# Substitutions in a nanobody against an actinomycete sigma factor

A tryptophan stood out on the helical surface of the target, the sigma subunit of DNA-directed RNA polymerase from Actinomycetes. The site also included a nonpolar patch and a helix rich in acidic residues.

Target sequence: MQPGTGGFAEVYAAHVAPVWRYVRLRVPADSDAEDVTSQVFERAIRAWPGYDPARGSVGAWLTGIARYTVADWWRRAGRELPTDPAAPSLAGGTADDDPEGEVLRRLGADEVRRRLGHLTPREREAVALRFGSELTSAEIGALLDVTPSAARMLVHRAVGRLREVLADE

Starting nanobody (VHH): EVQLLESGGGEVQPGGSLRLSCAASGFTLSSYIMSWYRQAPGKQREWVSVILRSGFTLYAESVKGRFTISRDNAKNTLYLQMSSLRAEDTAVYYCAKEEFRGLDLSHYWGQGTLVTVKP

Structure prediction before any mutation:
């Protein structure tokens, strides 16, 4: 399917919510997250002529721009961006389930962000990619430069730790 | 309180033009992402156009080249200039302020203004 069939504007309509969720999980204040979300789409439209559907879905492509934009925001805010070592990637398809995402969506954004403080930076990003952006394990793997299996395990472990934090009260 | 008041709708012949207005009160319109939506009889409300905080604009493919979204910050008013109107453009048109709360995106809606393009 050609991604440009409906033009970039339909991409905005379909993806503003997932982009917002990803950004809000990574950026603490609502107003800053609104600014960052707007910047993501401004960058995306400028980059749209170069989008290649063979290299990934529009959602994954947008999330890559969002990751860059969040990193840029952290640098301008005078904080160090939490970083993880790169890992080799190996593409593979798998079925994805999202039972943990429903729990996160019911919590308020400040509560989710506070609870994510109990996770490593890599685990926090994996949660944001999975539940904010709603990417498949293969897409998460590609963005994090790991295999889809490694991405699944990272998300599973991160959610397990988050459940422990939520259960202790 | 936040209010969005649309106006400018009416009946028009195919190929005609209309300019819709959305007067905002209770907030500074240029500080937010603002959109136009429309709802044809018996259909879901669909996105038409958005203007980002920077002034950058996007349009649904069905209206690109025919509609222009703009704003007048001094009047705190959003506009939709519609031209080359077609029967399929018949709908109630809504101004919307995009609401980003928690992990959800929702909308603050105006009352709507009816545009009817005669066959």
């Amino acid at each position: 399917m050609q991604p440009g069939t409906g033009g970039f504007a339909e991409v905005y309509a379909a993806h503003v919510a997932p982009v917002w969720r990803y950004v809000r999980l990574r950026v603490p204040a609502d107003s800053d997250a609104e600014d960052v979300t707007s910047q993501v789409f401004e960058r995306a439209i400028r980059a749209w002529p170069g989008y290649d559907p063979a290299r990934g879905s529009v959602g994954a492509w947008l999330t890559g721009i969002a990751r860059y934009t969040v990193a840029d925001w952290w640098r301008r805010a005078g904080r160090e961006l939490p970083t993880d070592p790169a890992a080799p990637s190996l593409a593979g398809g798998t079925a994805d389930d999202d039972p943990e995402g429903e729990v996160l969506r019911r919590l308020g954004a400040d509560e989710v962000r506070r609870r994510l403080g109990h996770l490593t930076p890599r685990e926090r990003e994996a949660v944001a990619l999975r539940f904010g952006s709603e990417l498949t394990s293969a897409e998460i793997g590609a963005l994090l430069d790991v295999t889809p299996s490694a991405a699944r395990m990272l998300v599973h472990r991160a959610v397990g730790r988050l459940r422990e934090v939520l259960a202790d009260e | 309180e936040v209010q969005l008041l649309e106006s400018g709708g009416g009946e028009v012949q195919p190929g005609g033009s209309l300019r819709l207005s959305c007067a905002a009160s209770g907030f500074t319109l240029s500080s937010y992402i603002m959109s136009w939506y429309r709802q044809a009889p018996g259909k879901q409300r669909e996105w038409v156009s958005v203007i980002l905080r920077s002034g950058f604009t996007l349009y649904a493919e069905s209206v690109k080249g025919r509609f222009t979204i703009s704003r007048d910050n001094a009047k705190n008013t959003l506009y939709l200039q519609m031209s080359s109107l077609r029967a399929e453009d018949t709908a109630v048109y809504y101004c919307a302020k995009e609401e980003f709360r928690g992990l959800d995106l929702s909308h603050y809606w105006g009352q709507g203004t009816l545009v009817t393009v005669k066959p």

Residues are numbered sequentially along each chain, without an antibody scheme. All structures were computed, and every effect on binding reflects a calculated interface score rather than an experiment. Each mutant was compared with its parent, the best design up to that point.

## Ser31Asn and Arg53Ile

In the starting binder, Ser31 of CDR1 had no stable partner, while Arg53 of CDR2 formed a salt bridge with target Asp35. Their joint replacement was predicted to be tolerated, without gain, and the parent was kept. Ile53 lay against target Glu34 and Ser38, with a backbone hydrogen bond to the latter, and Asn31 grazed Glu34. The new packing may have offset the lost salt bridge.

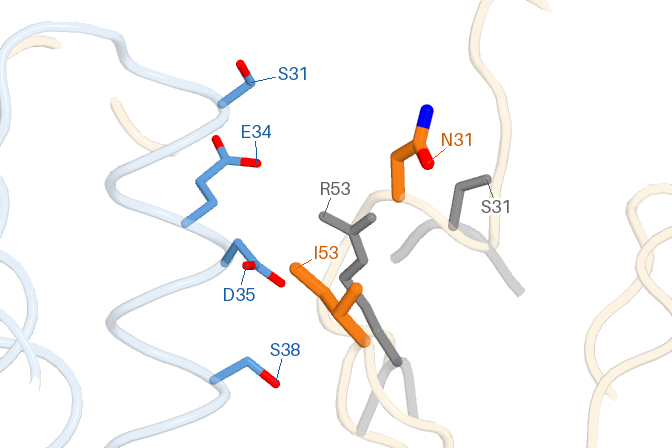
Arg53Ile and Ser31Asn near target Ser31, Glu34, Asp35 and Ser38, with old side chains gray, new ones orange and target residues blue. In every panel, a dashed line is a polar contact in that particular model; the description keeps to bonds found in a majority of the models.

## Phe56Val

Phe56 of CDR2 rested on target Ile45. With valine there, predicted affinity was essentially unchanged, and the substitution was not adopted. Val56 leaned on target Glu42 instead, suggesting that the aromatic contact was dispensable.

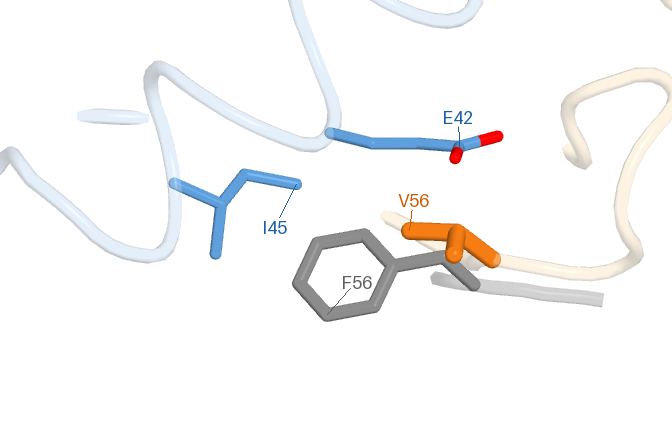
Phe56Val beside target Glu42 and Ile45.

## Leu52Phe

Leu52 of CDR2 lay against target Glu42. The phenylalanine mutant was predicted to bind better and became the parent. Its ring met target Tyr12 and Ser38, probably filling the space between two helices more fully than leucine had.

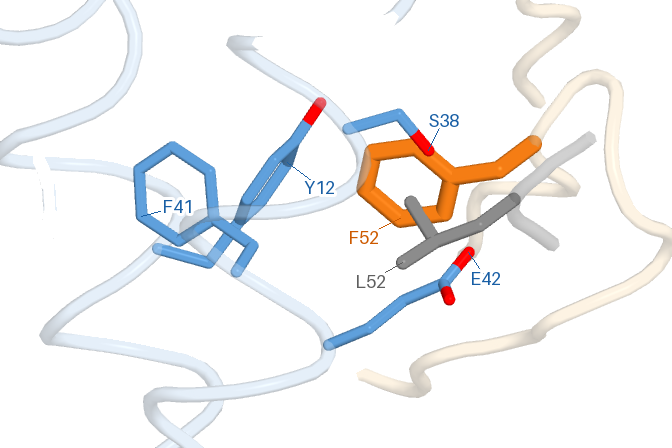
Leu52Phe among target Tyr12, Ser38, Phe41 and Glu42.

## Leu58Asn

Leu58 of CDR2 contacted the rings of target Phe8 and Tyr12. Asparagine lowered predicted affinity, so leucine stayed. Asn58 only brushed target Phe8 and Ala9. A polar amide was presumably a poor cover for this aromatic patch, despite added packing by binder Ile33 and Phe52.

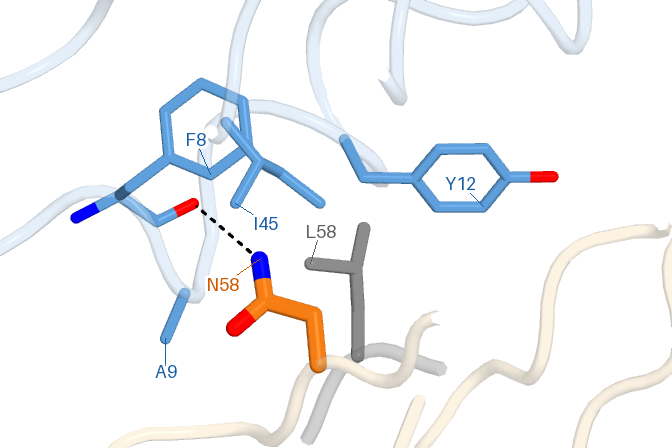
Leu58Asn with target Phe8, Ala9, Tyr12 and Ile45.

## Arg53Glu and Ser54Lys

Binder Arg53 now formed salt bridges with target Glu34 and Asp35 and a hydrogen bond to the backbone of target Ser31. Its neighbor Ser54 hydrogen-bonded to target Glu42. The double mutant was inferior by the score and was dropped. Lys54 paired with Asp35 and Glu53 bonded to target Ser38, but the new carboxylate sat near Glu34. Repulsion there, or loss of the Glu42 bond, may have outweighed the gains.

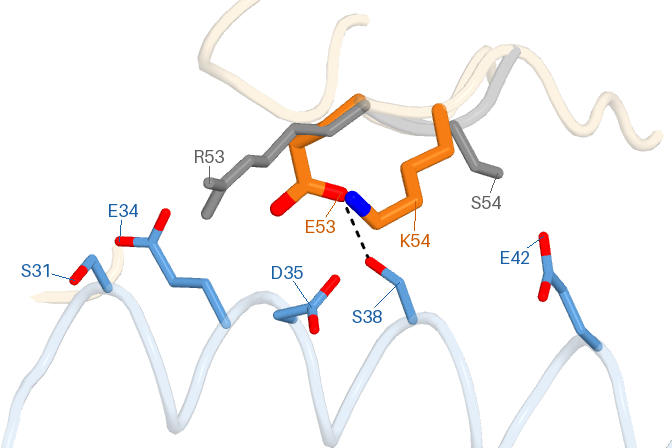
Arg53Glu and Ser54Lys facing target Glu34, Asp35, Ser38 and Glu42.

## Arg53Tyr and Phe100Trp

Tyrosine replaced the binder's salt-bridging Arg53, and tryptophan replaced Phe100 of CDR3, which lay against Trp20, the site's tryptophan, and target Glu34. The predicted effect was strongly negative, and the parent stood. The mutant could not be placed reliably on the target, so no contacts explained the loss or apportioned it.

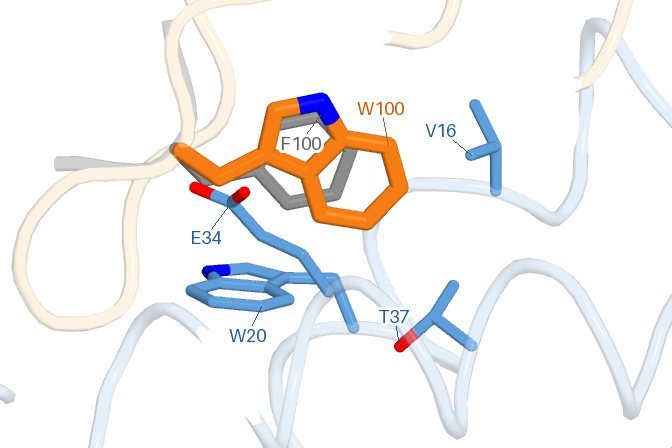
Phe100Trp with target Val16, Trp20, Glu34 and Thr37.

## Phe100Lys and Leu103Tyr

Both substitutions fell in CDR3, where Phe100 met target Trp20 and Glu34, and Leu103 met target Arg21, Arg24, Leu25 and Leu104. This mutant was predicted to bind far worse and was discarded. No dependable model of the complex emerged. Loss of nonpolar packing was a plausible cause, but could not be traced to particular contacts.

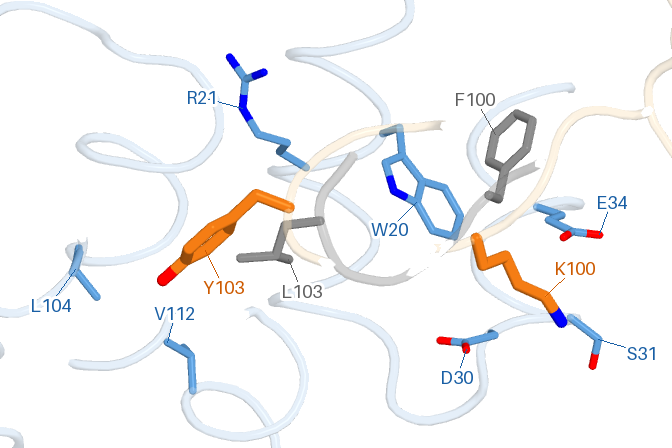
Leu103Tyr and Phe100Lys near target Trp20, Arg21, Glu34 and Leu104.

## Tyr59Phe and Leu103Tyr

Here Leu103Tyr, at the same target patch, accompanied a substitution at CDR2 Tyr59, which skimmed target Ala9. Predicted affinity was lower, and neither was retained. Phe59 remained peripheral. Tyr103 contacted target Arg21 and Phe131, bonding to the latter's backbone, while binder Asp104 gained a salt bridge to Arg21. These interactions apparently did not repay the packing lost on target Arg24, Leu25 and Leu104. The milder decline also suggested that Phe100Lys had contributed to the preceding result.

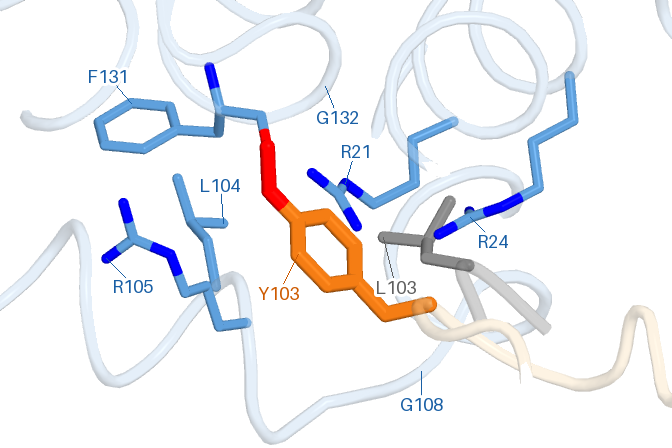
Leu103Tyr among target Arg21, Arg24, Leu104 and Phe131.

## Val50Phe

Val50 of CDR2 touched target Tyr12. Enlarging it to phenylalanine was predicted to be damaging, and valine remained. Phe50 still reached Tyr12, but the binder's framework residue Trp47 no longer did, as though the added ring had crowded it out.

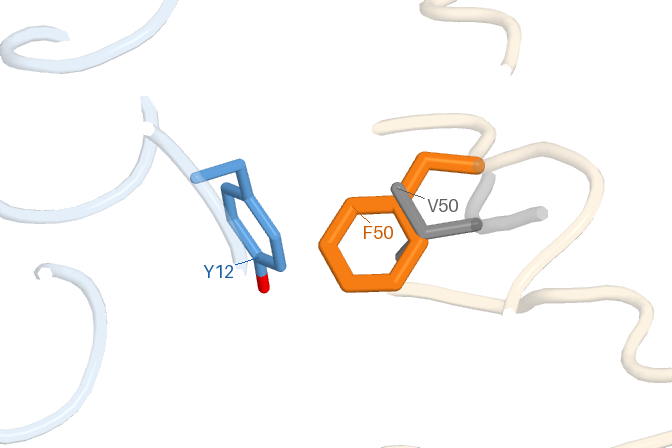
Val50Phe against target Tyr12.

## Arg53Ile and Arg101Asp

Two binder arginines were replaced: Arg53, paired with target Glu34 and Asp35, and Arg101 of CDR3, which had no persistent contact. The mutant was far inferior by the score and was set aside. Its placement was too uncertain for contacts to be read. Since Ile53 had been tolerated earlier, the likelier cause was the new aspartate, or the combined loss of positive charge near an acidic surface.

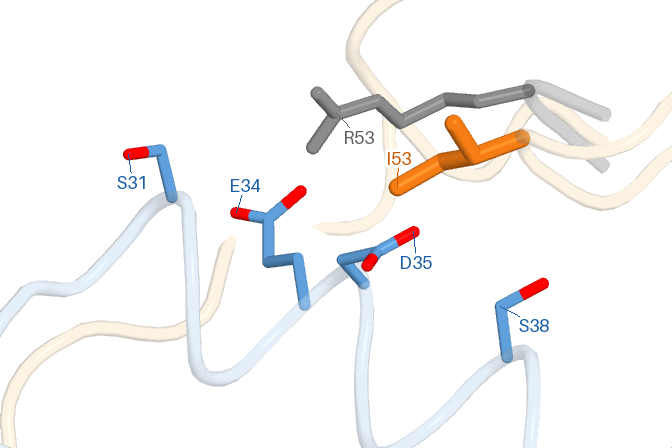
Arg53Ile with target Ser31, Glu34, Asp35 and Ser38.

## Tyr32His and Ser54Gly

Tyr32 of CDR1 made glancing contact with target Glu34, and binder Ser54 hydrogen-bonded to target Glu42. The predicted effect was neutral, leaving the parent in place. His32 gained a hydrogen bond to Glu34, whereas Gly54 made none to Glu42 and binder Arg53 lost its Glu34 salt bridge. Gains and losses may have cancelled.

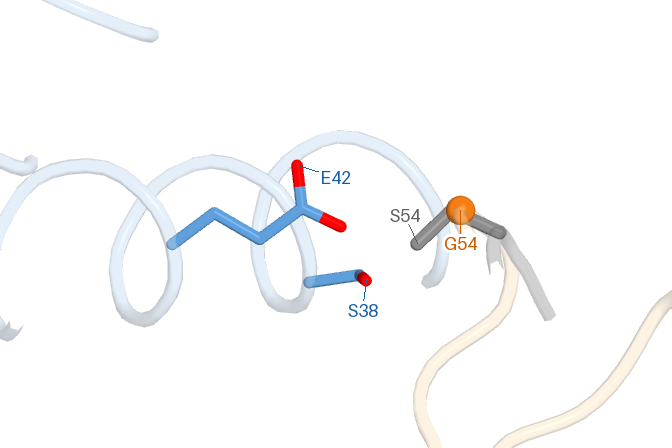
Ser54Gly beside target Ser38 and Glu42.

## Phe52Leu and Phe100Leu

Leucine replaced two binder rings, Phe52 on target Tyr12 and Ser38, and Phe100 on target Trp20 and Glu34. Predicted affinity was much lower, and both rings were kept. No trustworthy binding geometry was found. Because this mutant differed from the starting design only by Phe100Leu, the result implied that leucine could not stand in for the ring beside Trp20.

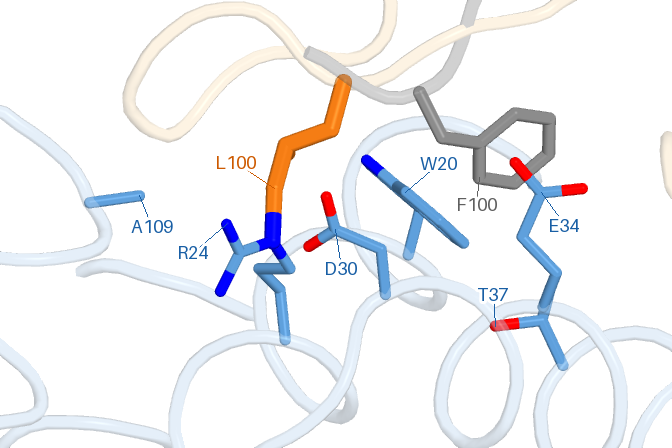
Phe100Leu near target Trp20, Arg24, Glu34 and Thr37.

## Asp104His

Asp104 of CDR3 lightly touched target Trp20 and Arg105. Histidine was equivalent by the score and was not carried forward. It merely brushed Trp20, consistent with a side chain that contributed little.

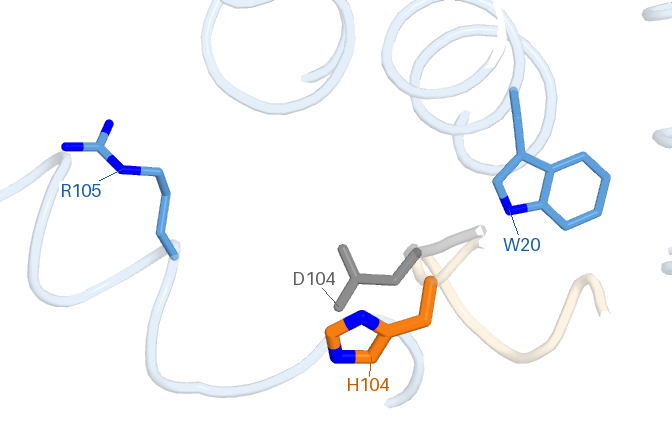
Asp104His with target Trp20 and Arg105.

## Tyr32His and Arg53Ile

Binder Tyr32 lay at the fringe of target Glu34, while Arg53 engaged target Ser31, Glu34 and Asp35. Together the substitutions were predicted to be advantageous, and this mutant became the parent. His32 packed and hydrogen-bonded with Glu34. Ile53 covered Glu34, Asp35 and Ser38 of the target, adding a backbone bond to Ser38, and binder Ile33 gained packing and a backbone bond to Glu34. A close fit along the helix seemed to outweigh the salt bridges. Neither substitution had brought a gain in earlier pairings, so the benefit may have required both.

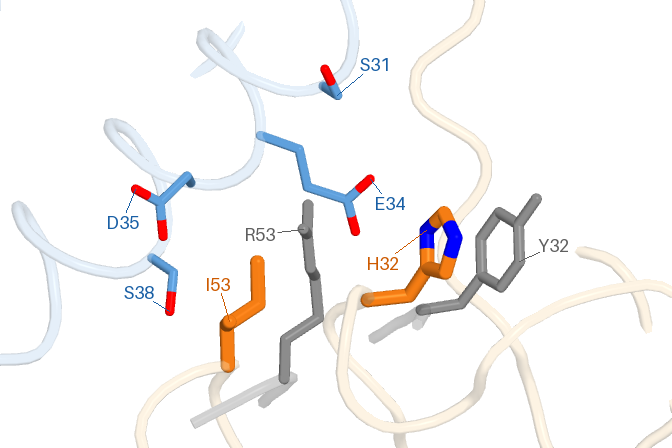
Arg53Ile and Tyr32His along target Ser31, Glu34, Asp35 and Ser38.

## Ile53Leu and Tyr59Met

Binder Ile53 spanned target Glu34, Asp35 and Ser38, whereas Tyr59 scarcely reached target Ala9. The mutant was predicted to bind about as well as the parent, which was retained. Leu53 packed only on Asp35, and binder Phe52 lost contact with target Glu42, but the backbone bond to Ser38 survived and perhaps helped preserve the fit. Met59 stayed marginal.

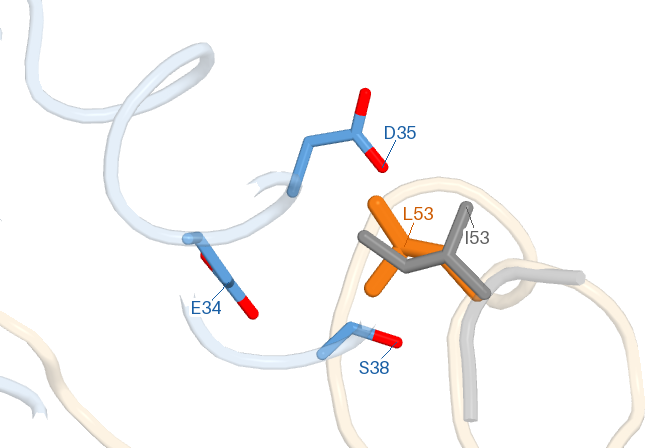
Ile53Leu facing target Glu34, Asp35 and Ser38.

## Ile53Tyr and Tyr59Leu

The same binder positions, one on the acidic helix and one near target Ala9, received tyrosine and leucine. The predicted effect was negative, and the parent was unchanged. Leu59 hardly touched Ala9. Tyr53 contacted target Asp35 without the bond to Ser38, while binder His32 lost its hold on target Glu34 and Ile33 its packing on Ser38. The bulky ring may have pushed both loops away from the helix.

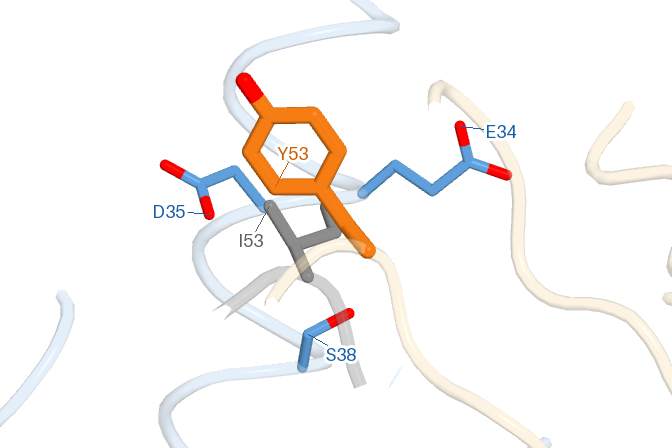
Ile53Tyr facing target Glu34, Asp35 and Ser38.

## Ser54Gly and Phe56Ser

In CDR2, Ser54 hydrogen-bonded to target Glu42, and Phe56 lay across target Glu42 and Ile45. The double mutant was superior by the score and became the parent. The backbones of binder Gly54, Gly55 and Ser56 all bonded to Glu42, as did the Ser56 hydroxyl. The smaller residues probably let the turn wrap around the carboxylate, although their separate contributions were not resolved.

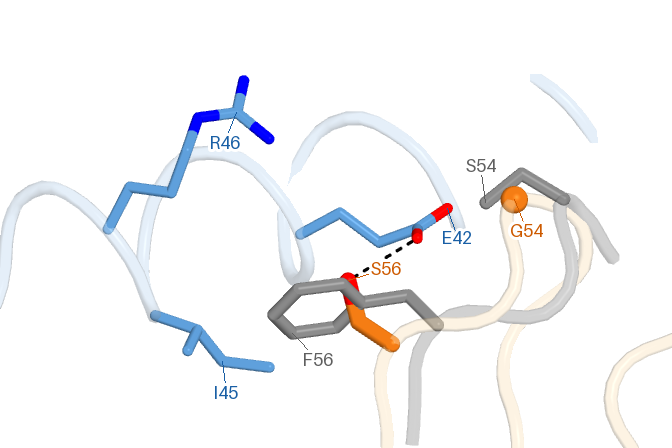
Phe56Ser and Ser54Gly near target Glu42, Ile45 and Arg46.

## Arg101Ser

Arg101 of CDR3 now grazed target Trp20 and Asp30. Serine left predicted affinity about the same, and arginine was kept. Ser101 made the same faint contacts. Positive charge thus seemed unnecessary here, and the earlier aspartate may instead have been repelled by Asp30.

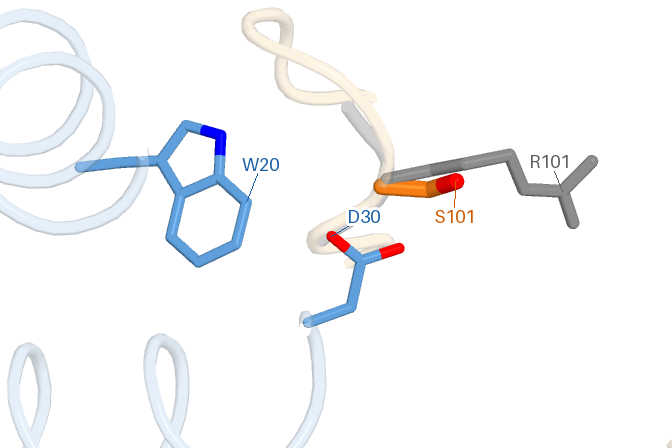
Arg101Ser beside target Trp20 and Asp30.

## The resulting design

The best design carried Tyr32His, Leu52Phe, Arg53Ile, Ser54Gly and Phe56Ser. It was predicted to bind far better than the starting nanobody, and its interface was modelled with confidence.

Final sequence: EVQLLESGGGEVQPGGSLRLSCAASGFTLSSHIMSWYRQAPGKQREWVSVIFIGGSTLYAESVKGRFTISRDNAKNTLYLQMSSLRAEDTAVYYCAKEEFRGLDLSHYWGQGTLVTVKP

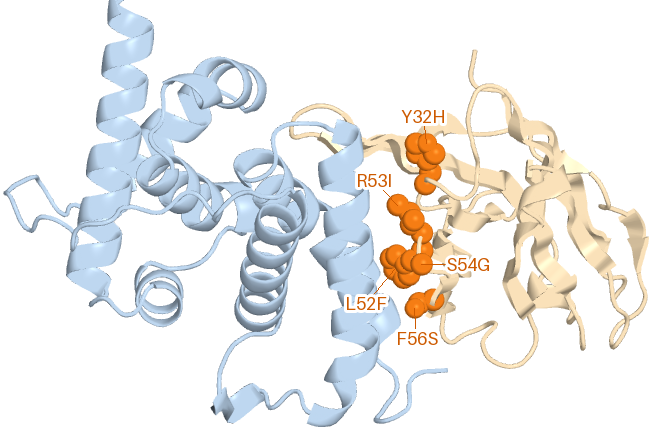
The whole final complex, with the target pale blue, the binder pale orange and side chains that differ from the start as orange spheres.

## What the target asked of a binder

Around target Tyr12, the predictions favored nonpolar side chains of matched size: phenylalanine at binder position 52, leucine at 58 and a compact valine at 50 beside Trp47. In CDR3 they favored Phe100 against target Trp20 and Leu103 against target Arg24 and Leu25. Every mutant lacking Phe100 fared far worse, although each also differed from its parent at a second position.

Along the acidic helix, the models preferred close packing and hydrogen bonds to simple charge pairing. Binder His32 together with an aliphatic residue at 53 suited target Glu34, Asp35 and Ser38, and a Gly54–Gly55–Ser56 turn suited target Glu42. The side chains at binder positions 59, 101 and 104 appeared more permissive.

The predictions argued against a bulky ring at 50 or a small polar residue at 58. On the weaker evidence of paired substitutions, they also disfavored tyrosine at 53 or 103 and negative charge at 53 or 101.